The target is a type II toxin-antitoxin system RelE/ParE family toxin from Erysipelothrix aquatica.

Target sequence: MEIKYINEEEFYKEISKLNKKLFAKVIRTLETVEGDGLEYVDTKHVDGEIYEIRIRHANDAYRVLFKYDEKARDVIVVSHGFAKKTQRTPEKEKQKARRRFE

Starting minibinder sequence: MSERERERRERRERVEEMKKELEKLKKEYEERKKKGELSEEEIERLRMLFRFLKRLISVMSRTSFKIFDQAYEKTLELVEEIFRR

Predicted structure:
């Protein structure tokens, strides 16, 4: 599966701020998506065309918001990621993804 | 030399340094693997980290150098932690 990013530089900048364990889990998860697709990755439909990849290490949680590509089924487009503070995805993060996918 | 030309030159030099460093790490990986010093889990983890390092080098050759350098260094630390064992 191919992963496209709305802003790849920003994504890597933000994940480089994570502690090493969570950082390693995020990159391992994205490598799993590219190699094996989403079957072995914890995903959830969030709203409209927006899905999230759920990544955990110990008590830390990270979410990556994406959509499926309009033209290719084996392609996803990542908007951004964020550290989870609550169980529900904040509306501000959903709106950010909506704007980026326009 | 303008500032943009200096930045492009520094980016090219850093990218070449990173490529050489990756090659050194791959050689050490092959040596340890041949000696049976890596578990199957460690082999898989190193392969994933090497693919990510290669991706960072590729992205860095096209875009901003400084932001990806932080991700590169953190990834390198993970590889070195495996080798230190």
């Amino acid at each position: 599966m191919e992963i496209k990013y709305i802003n790849e530089e920003e994504f890597y900048k933000e994940i480089s701020k994570l502690n090493k364990k969570l950082f390693a889990k995020v990159i391992r998860t994205l490598e799993t998506v590219e190699g094996d697709g989403l079957e072995y990755v914890d995903t959830k439909h969030v709203d409209g065309e927006i899905y999230e990849i759920r990544i955990r290490h110990a008590n830390d949680a990270y979410r990556v918001l994406f959509k499926y590509d309009e033209k290719a089924r084996d392609v996803i487009v990542v908007s951004h990621g964020f550290a989870k503070k609550t169980q529900r995805t904040p509306e501000k993060e959903k709106q950010k993804a909506r704007r980026r996918f326009e | 030399m303008s500032e943009r030309e200096r930045e492009r030159r520094e980016r090219r030099e850093r990218v070449e340094e990173m490529k050489k460093e990756l090659e050194k790490l791959k050689k050490e990986y092959e040596e340890r693997k041949k000696k049976g010093e890596l578990s199957e889990e460690e082999i898989e983890r190193l392969r994933m980290l090497f693919r990510f390092l290669k991706r960072l080098i590729s992205v860095m050759s096209r875009t901003s150098f400084k932001i990806f350098d932080q991700a590169y260094e953190k990834t390198l630390e993970l590889v070195e932690e495996i080798f230190r064992r």

All structures and binding changes described here are computational predictions, not measurements.

## Variant 1: R62M+K74D

The binder's R62 only grazed the target's E8, while its K74 hydrogen-bonded to the backbone of target S16 and L18 and lay against F23. R62M+K74D came out behind in the prediction, with no reliable pose. Aspartate cannot donate lysine's hydrogen bonds, a possible cause, although the edits were not separated.

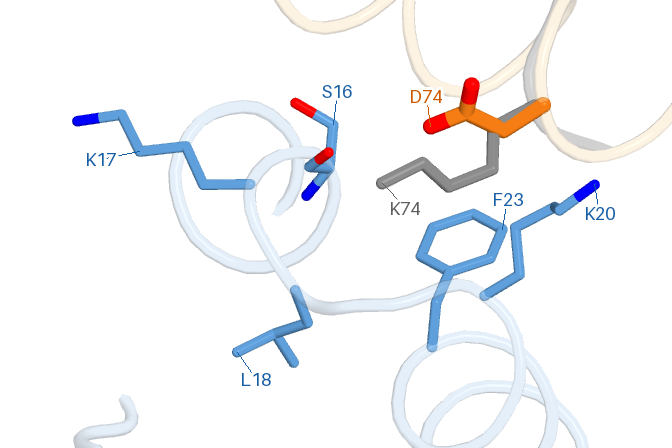
K74D near target S16, L18 and F23, overlaid on the earlier pose, with the old side chain gray, the new one orange and target residues blue. Only one of the repeated predictions is pictured each time, with dashes for its possible hydrogen bonds; the text goes by what most predictions agree on, which may be fewer bonds.

## Variant 2: A71H+T75F

In the binder's helix 3, A71 lightly touched the target's Y12, S16 and F23, and T75 brushed F23. The prediction put A71H+T75F behind the starting design and left its placement uncertain. There may be too little room here for bulky rings.

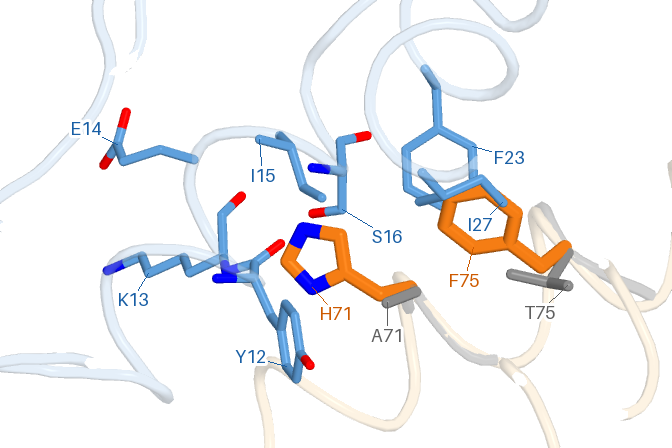
A71H+T75F overlaid on the earlier pose, near target Y12, S16 and F23.

## Variant 3: L78Y

L78Y replaced a helix 3 leucine that rested against the target's K20 and F23. This edit alone came out behind in the prediction, and no dependable pose emerged. Tyrosine's larger, polar-tipped ring probably fits this patch less well.

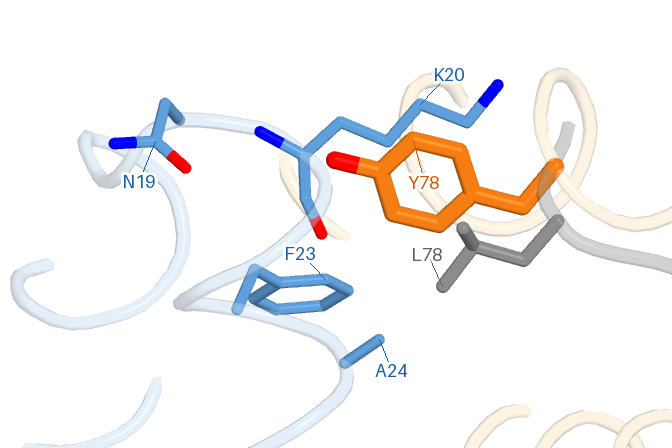
L78Y beside target K20, F23 and A24.

## Variant 4: R55L+L56Q

In binder helix 2, R55 formed a salt bridge with the target's E34, and L56 leaned on its Y12. With R55L+L56Q, the design fell behind in the prediction and had no settled position. Losing the charge pair or putting a polar amide against Y12 could each explain this.

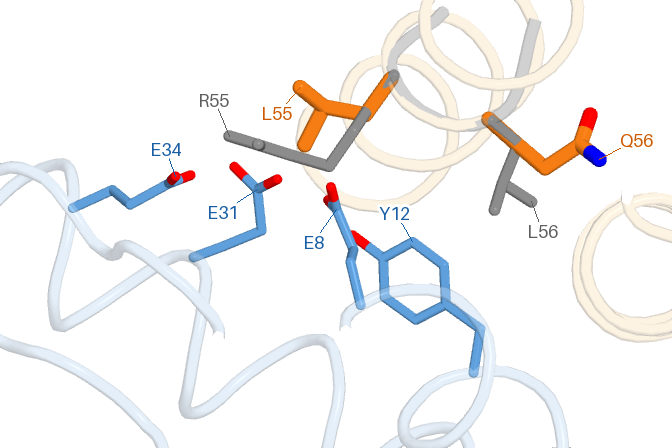
R55L+L56Q overlaid on the earlier pose, near target Y12 and E34.

## Variant 5: R45I+R62L

The binder's R45 sat near the target's like-charged R28, and R62 grazed E8. R45I+R62L came out about level in the prediction and was not kept. I45 just reached R28, and L62 made no lasting contact. Neither arginine seemed essential, and removing the repulsion brought no evident gain.

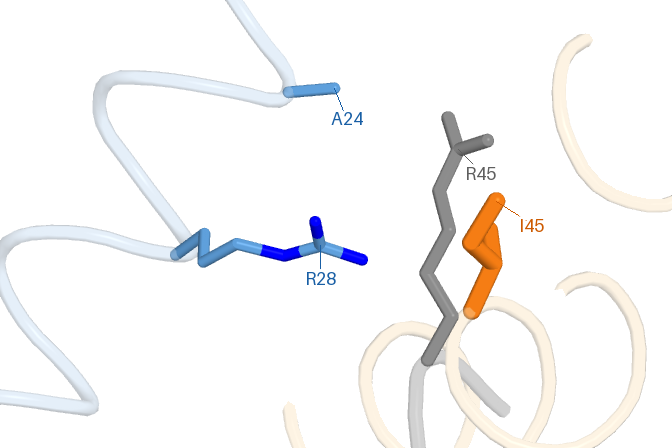
R45I beside target A24 and R28.

## Variant 6: F52N+A71Q

Binder F52 nestled against the target's Y12 and I27, and A71 skimmed Y12, S16 and F23. F52N+A71Q finished behind in the prediction, without a trustworthy pose. Asparagine may have left a hydrophobic gap, or glutamine may have crowded the interface.

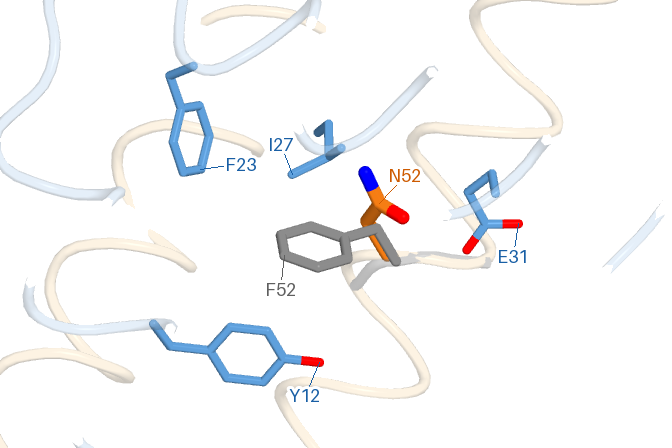
F52N overlaid on the earlier pose, near target Y12, F23 and I27.

## Variant 7: R45D+R55P

R45D+R55P replaced the binder arginine near target R28 and the one paired with target E34. The variant came out behind in the prediction and could not be placed with confidence. Aspartate might attract R28, but proline removes the E34 pairing and probably distorts helix 2.

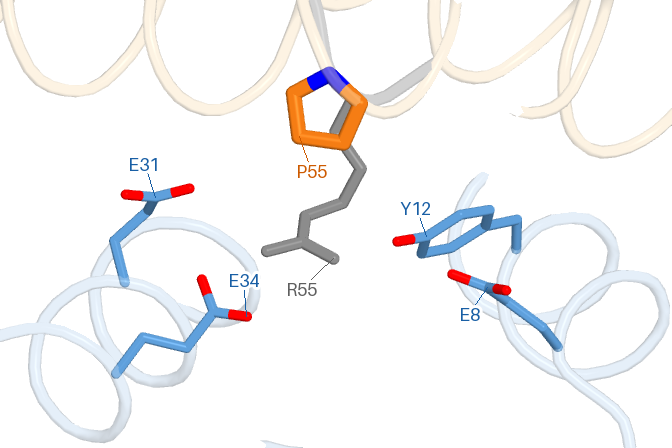
R55P overlaid on the earlier pose, near target Y12, E31 and E34.

## Variant 8: L56Y+T75S

Binder L56 contacted the target's Y12, and T75 lightly met F23. In the prediction, L56Y+T75S landed behind, with its pose unresolved. Tyrosine may be too large at 56, or serine may support helix 3 poorly. The starting design was still the best design so far.

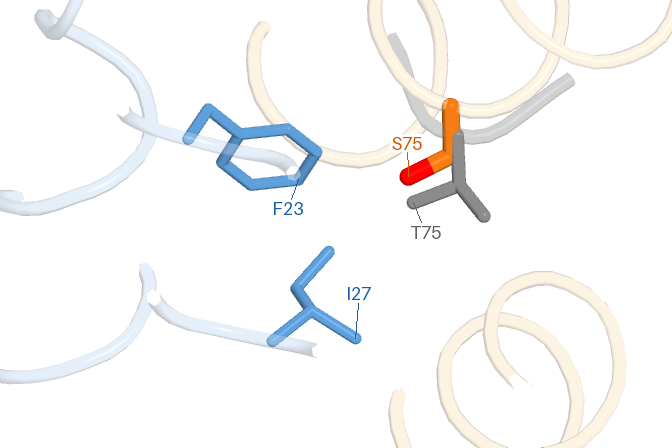
T75S near target F23 and I27.

## Variant 9: T63G

T63, in the binder's loop between helices 2 and 3, touched and hydrogen-bonded to the target's E9. T63G came out far ahead in the prediction and became the best design so far. G63 made no lasting target contact, so contacts do not explain the gain. Glycine allows backbone angles that threonine disfavors, which perhaps let the helices settle better.

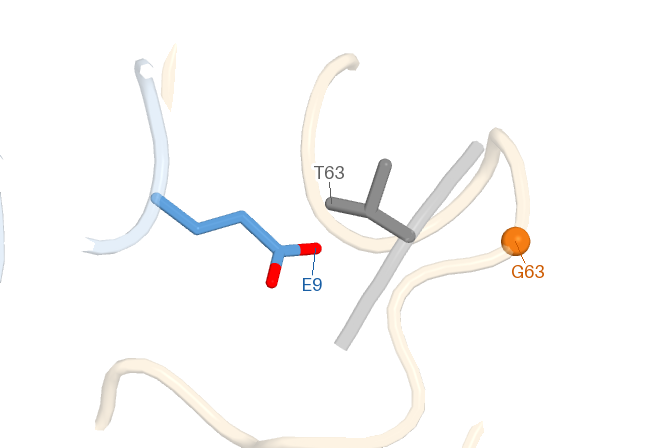
T63G near target E9.

## Variant 10: L49Y+I67D

With G63 in place, neither L49 in binder helix 2 nor I67 in helix 3 consistently touched the target. L49Y+I67D moved far ahead in the prediction, and both edits were carried forward.

Y49 reached the target's R28, and D67 lay against its K13. Binder R45, A71 and L78 gained packing with R28, F23 and A24, respectively, while M48 lost I27 and F52 lost F23. An aromatic ring suits arginine's flat end, and an acid complements lysine, so either edit could have helped.

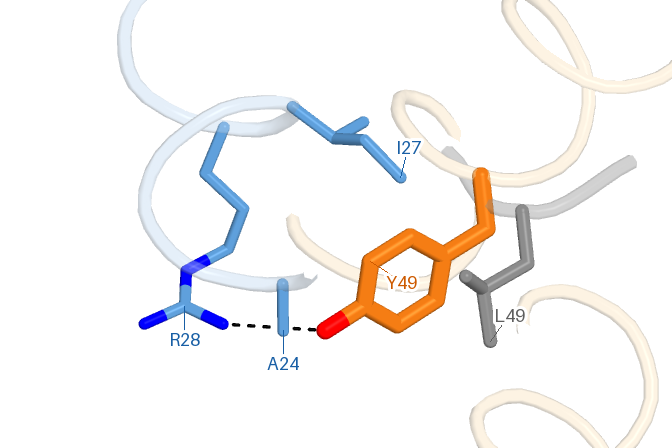
L49Y near target A24, I27 and R28.

## Variant 11: K74G+E81Y

Binder K74 still bonded to the target backbone at S16 and L18 and touched S16 and F23, while E81 formed a salt bridge with K20. K74G+E81Y came out far behind the best design so far in the prediction, with no credible pose. The edits removed polar anchors, and glycine may also have loosened helix 3.

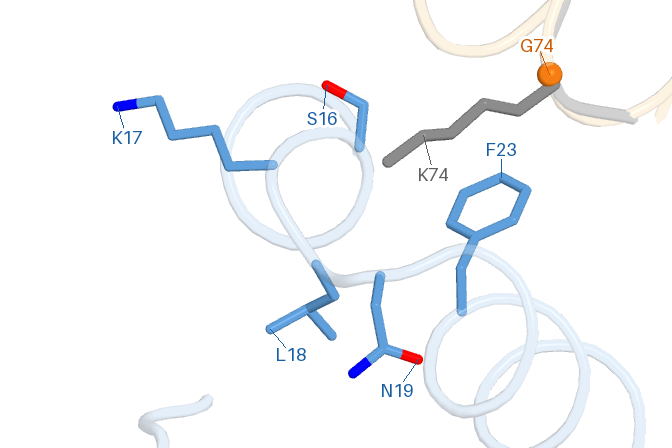
K74G overlaid on the earlier pose, near target S16, L18 and F23.

## Variant 12: M48F+D67I

Binder M48 lay across the target's R28 and E31, and D67 against K13. The prediction placed M48F+D67I far behind.

F48 added contact with I27, and I67 touched E9 and K13. Binder R55 paired with E34, and S64 and A71 gained hydrogen bonds, but R55 left Y12, Y49 left R28 and Q70 lost a bond to S16. New contacts did not ensure a better design: the ring may have shifted helix 2, or the acid near K13 may have been missed.

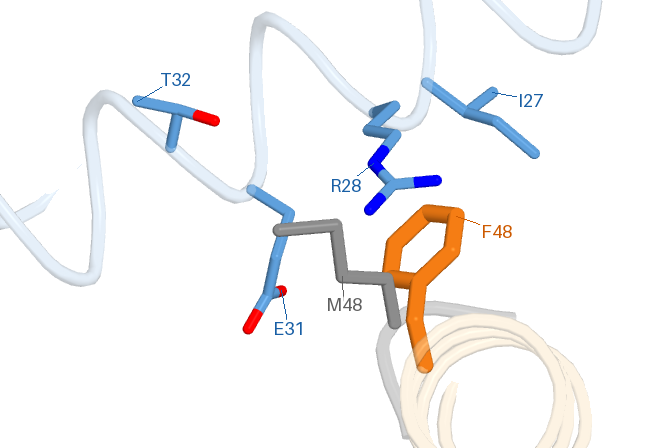
M48F beside target I27, R28 and E31.

## Variant 13: M48V+F68L

M48V+F68L shrank the binder's methionine at target R28 and E31 and its phenylalanine at target E9 and Y12. The pair came out ahead in the prediction, giving a new best design so far.

V48 and L68 kept those contacts and added I27 and K13, respectively. Binder F52 regained F23, and E41 formed a salt bridge with R28, although R45 and Y49 stopped packing against R28 and Q70 lost a bond to S16. Smaller hydrophobic side chains may have let the helices sit closer, but neither edit was tested alone.

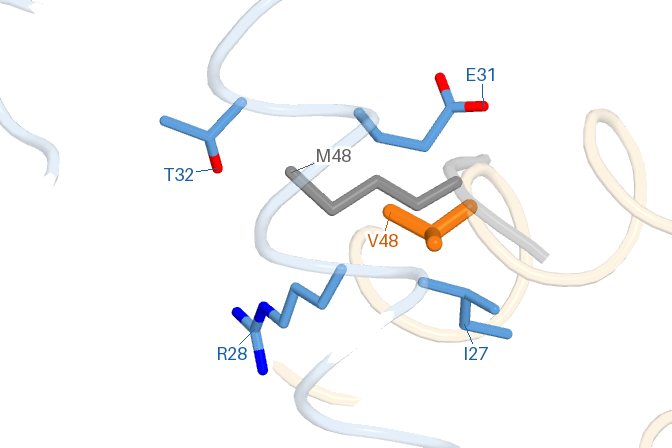
M48V beside target I27, R28 and E31.

## Variant 14: K74N+L78M

Binder K74 bonded to the target backbone at S16 and L18 and touched K20 and F23, while L78 covered K20, F23 and A24. K74N+L78M came out behind in the prediction.

N74 kept S16 and F23, and M78 kept F23 and A24, but both lost K20 and the L18 bond vanished. Binder D67 gained a salt bridge with K13, while E41 lost its bridge to R28 and Q70 its bond to the S16 backbone. Weaker packing around K20 may have contributed.

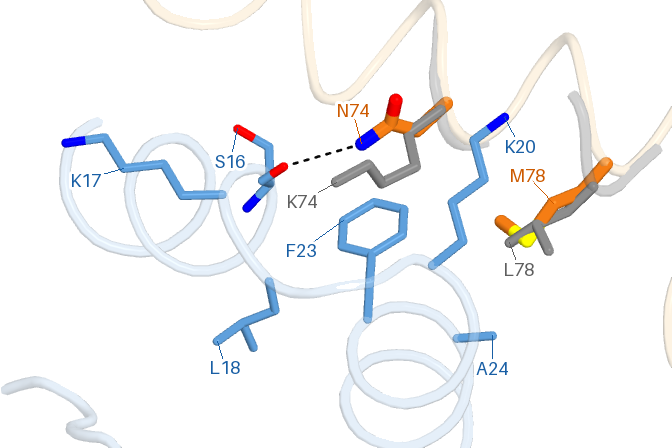
K74N+L78M near target S16, L18, K20, F23 and A24.

## Variant 15: K74N

K74N alone changed the same binder lysine at target S16, L18, K20 and F23, leaving L78 intact. It finished roughly even with the best design so far in the prediction and was not adopted.

N74 again held S16 and F23, with the same shifts at binder D67, E41 and Q70. This points to L78M as the cost in the previous variant. Position 74 apparently can do without a positive charge, perhaps because asparagine still donates a hydrogen bond.

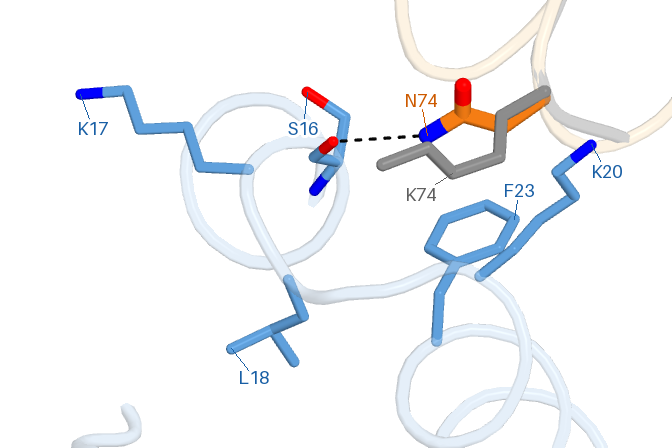
K74N near target S16, L18, K20 and F23.

## Variant 16: R45I+Q70I

Binder R45 remained near the target's R28, and Q70 touched S16 and bonded to its backbone. R45I+Q70I ended up behind in the prediction.

I45 now met K20 and A24, and I70 met K13. Binder E41 switched from R28 to K21, V48 from E31 to A24, and V59 left E9, while Y49 bonded to the K20 backbone. The binder appears to have slid, possibly because isoleucine cannot hydrogen-bond to S16, though either edit could be responsible.

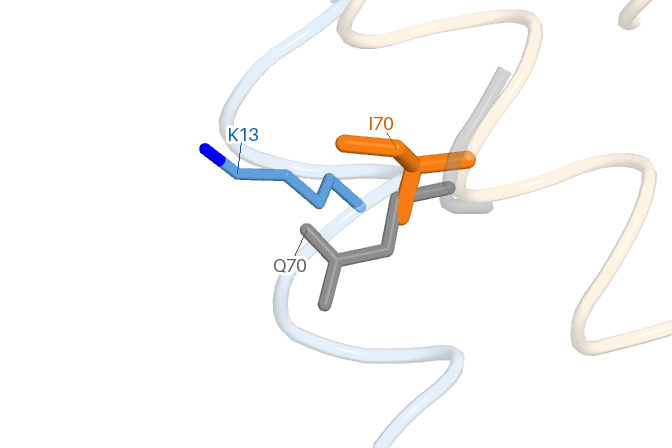
Q70I near target K13, with the old binder overlaid on the new pose.

## What the predictions favor

The best design overall was variant 13, carrying M48V+L49Y+T63G+I67D+F68L. It came out far ahead of the start in the prediction, with a confidently modelled interface.

Final sequence: MSERERERRERRERVEEMKKELEKLKKEYEERKKKGELSEEEIERLRVYFRFLKRLISVMSRGSFKDLDQAYEKTLELVEEIFRR

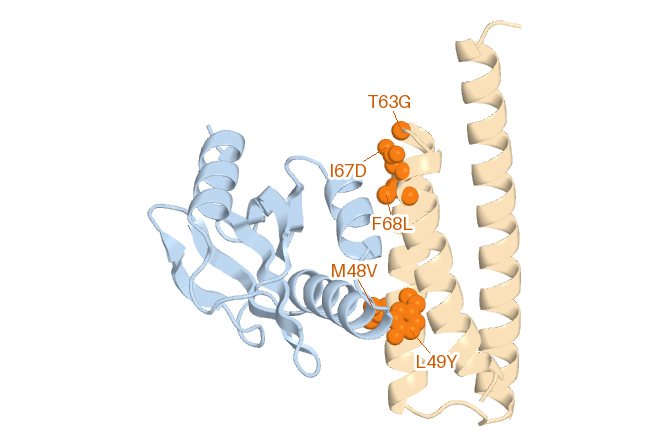
The final complex, with the target pale blue, the binder pale orange and side chains that differ from the start as orange spheres.

The predictions favor hydrophobic cover for the target's Y12, F23, A24 and I27, supplied by binder V48, Y49, F52, L56, L68 and L78. Compact side chains did well together at 48 and 68, and leucine suited 78 better than tyrosine or, apparently, methionine. Glycine at loop position 63 was the only gain traced to a single edit.

Around that core, the favored design matched charges: binder E41 with target R28, R51 with E31, R55 with E8, D67 near K13, and E77 and E81 with K20. Hydrogen-bond donors at binder 70 and 74 held the target backbone around S16, with lysine or asparagine serving at 74.

The changes to avoid come mostly from paired edits and are therefore less certain: bulky residues at binder 48, 56, 71 and 75, polar replacements at 52 and 56, proline or glycine within the contacting helices, and side chains at 70 or 74 that cannot donate a hydrogen bond.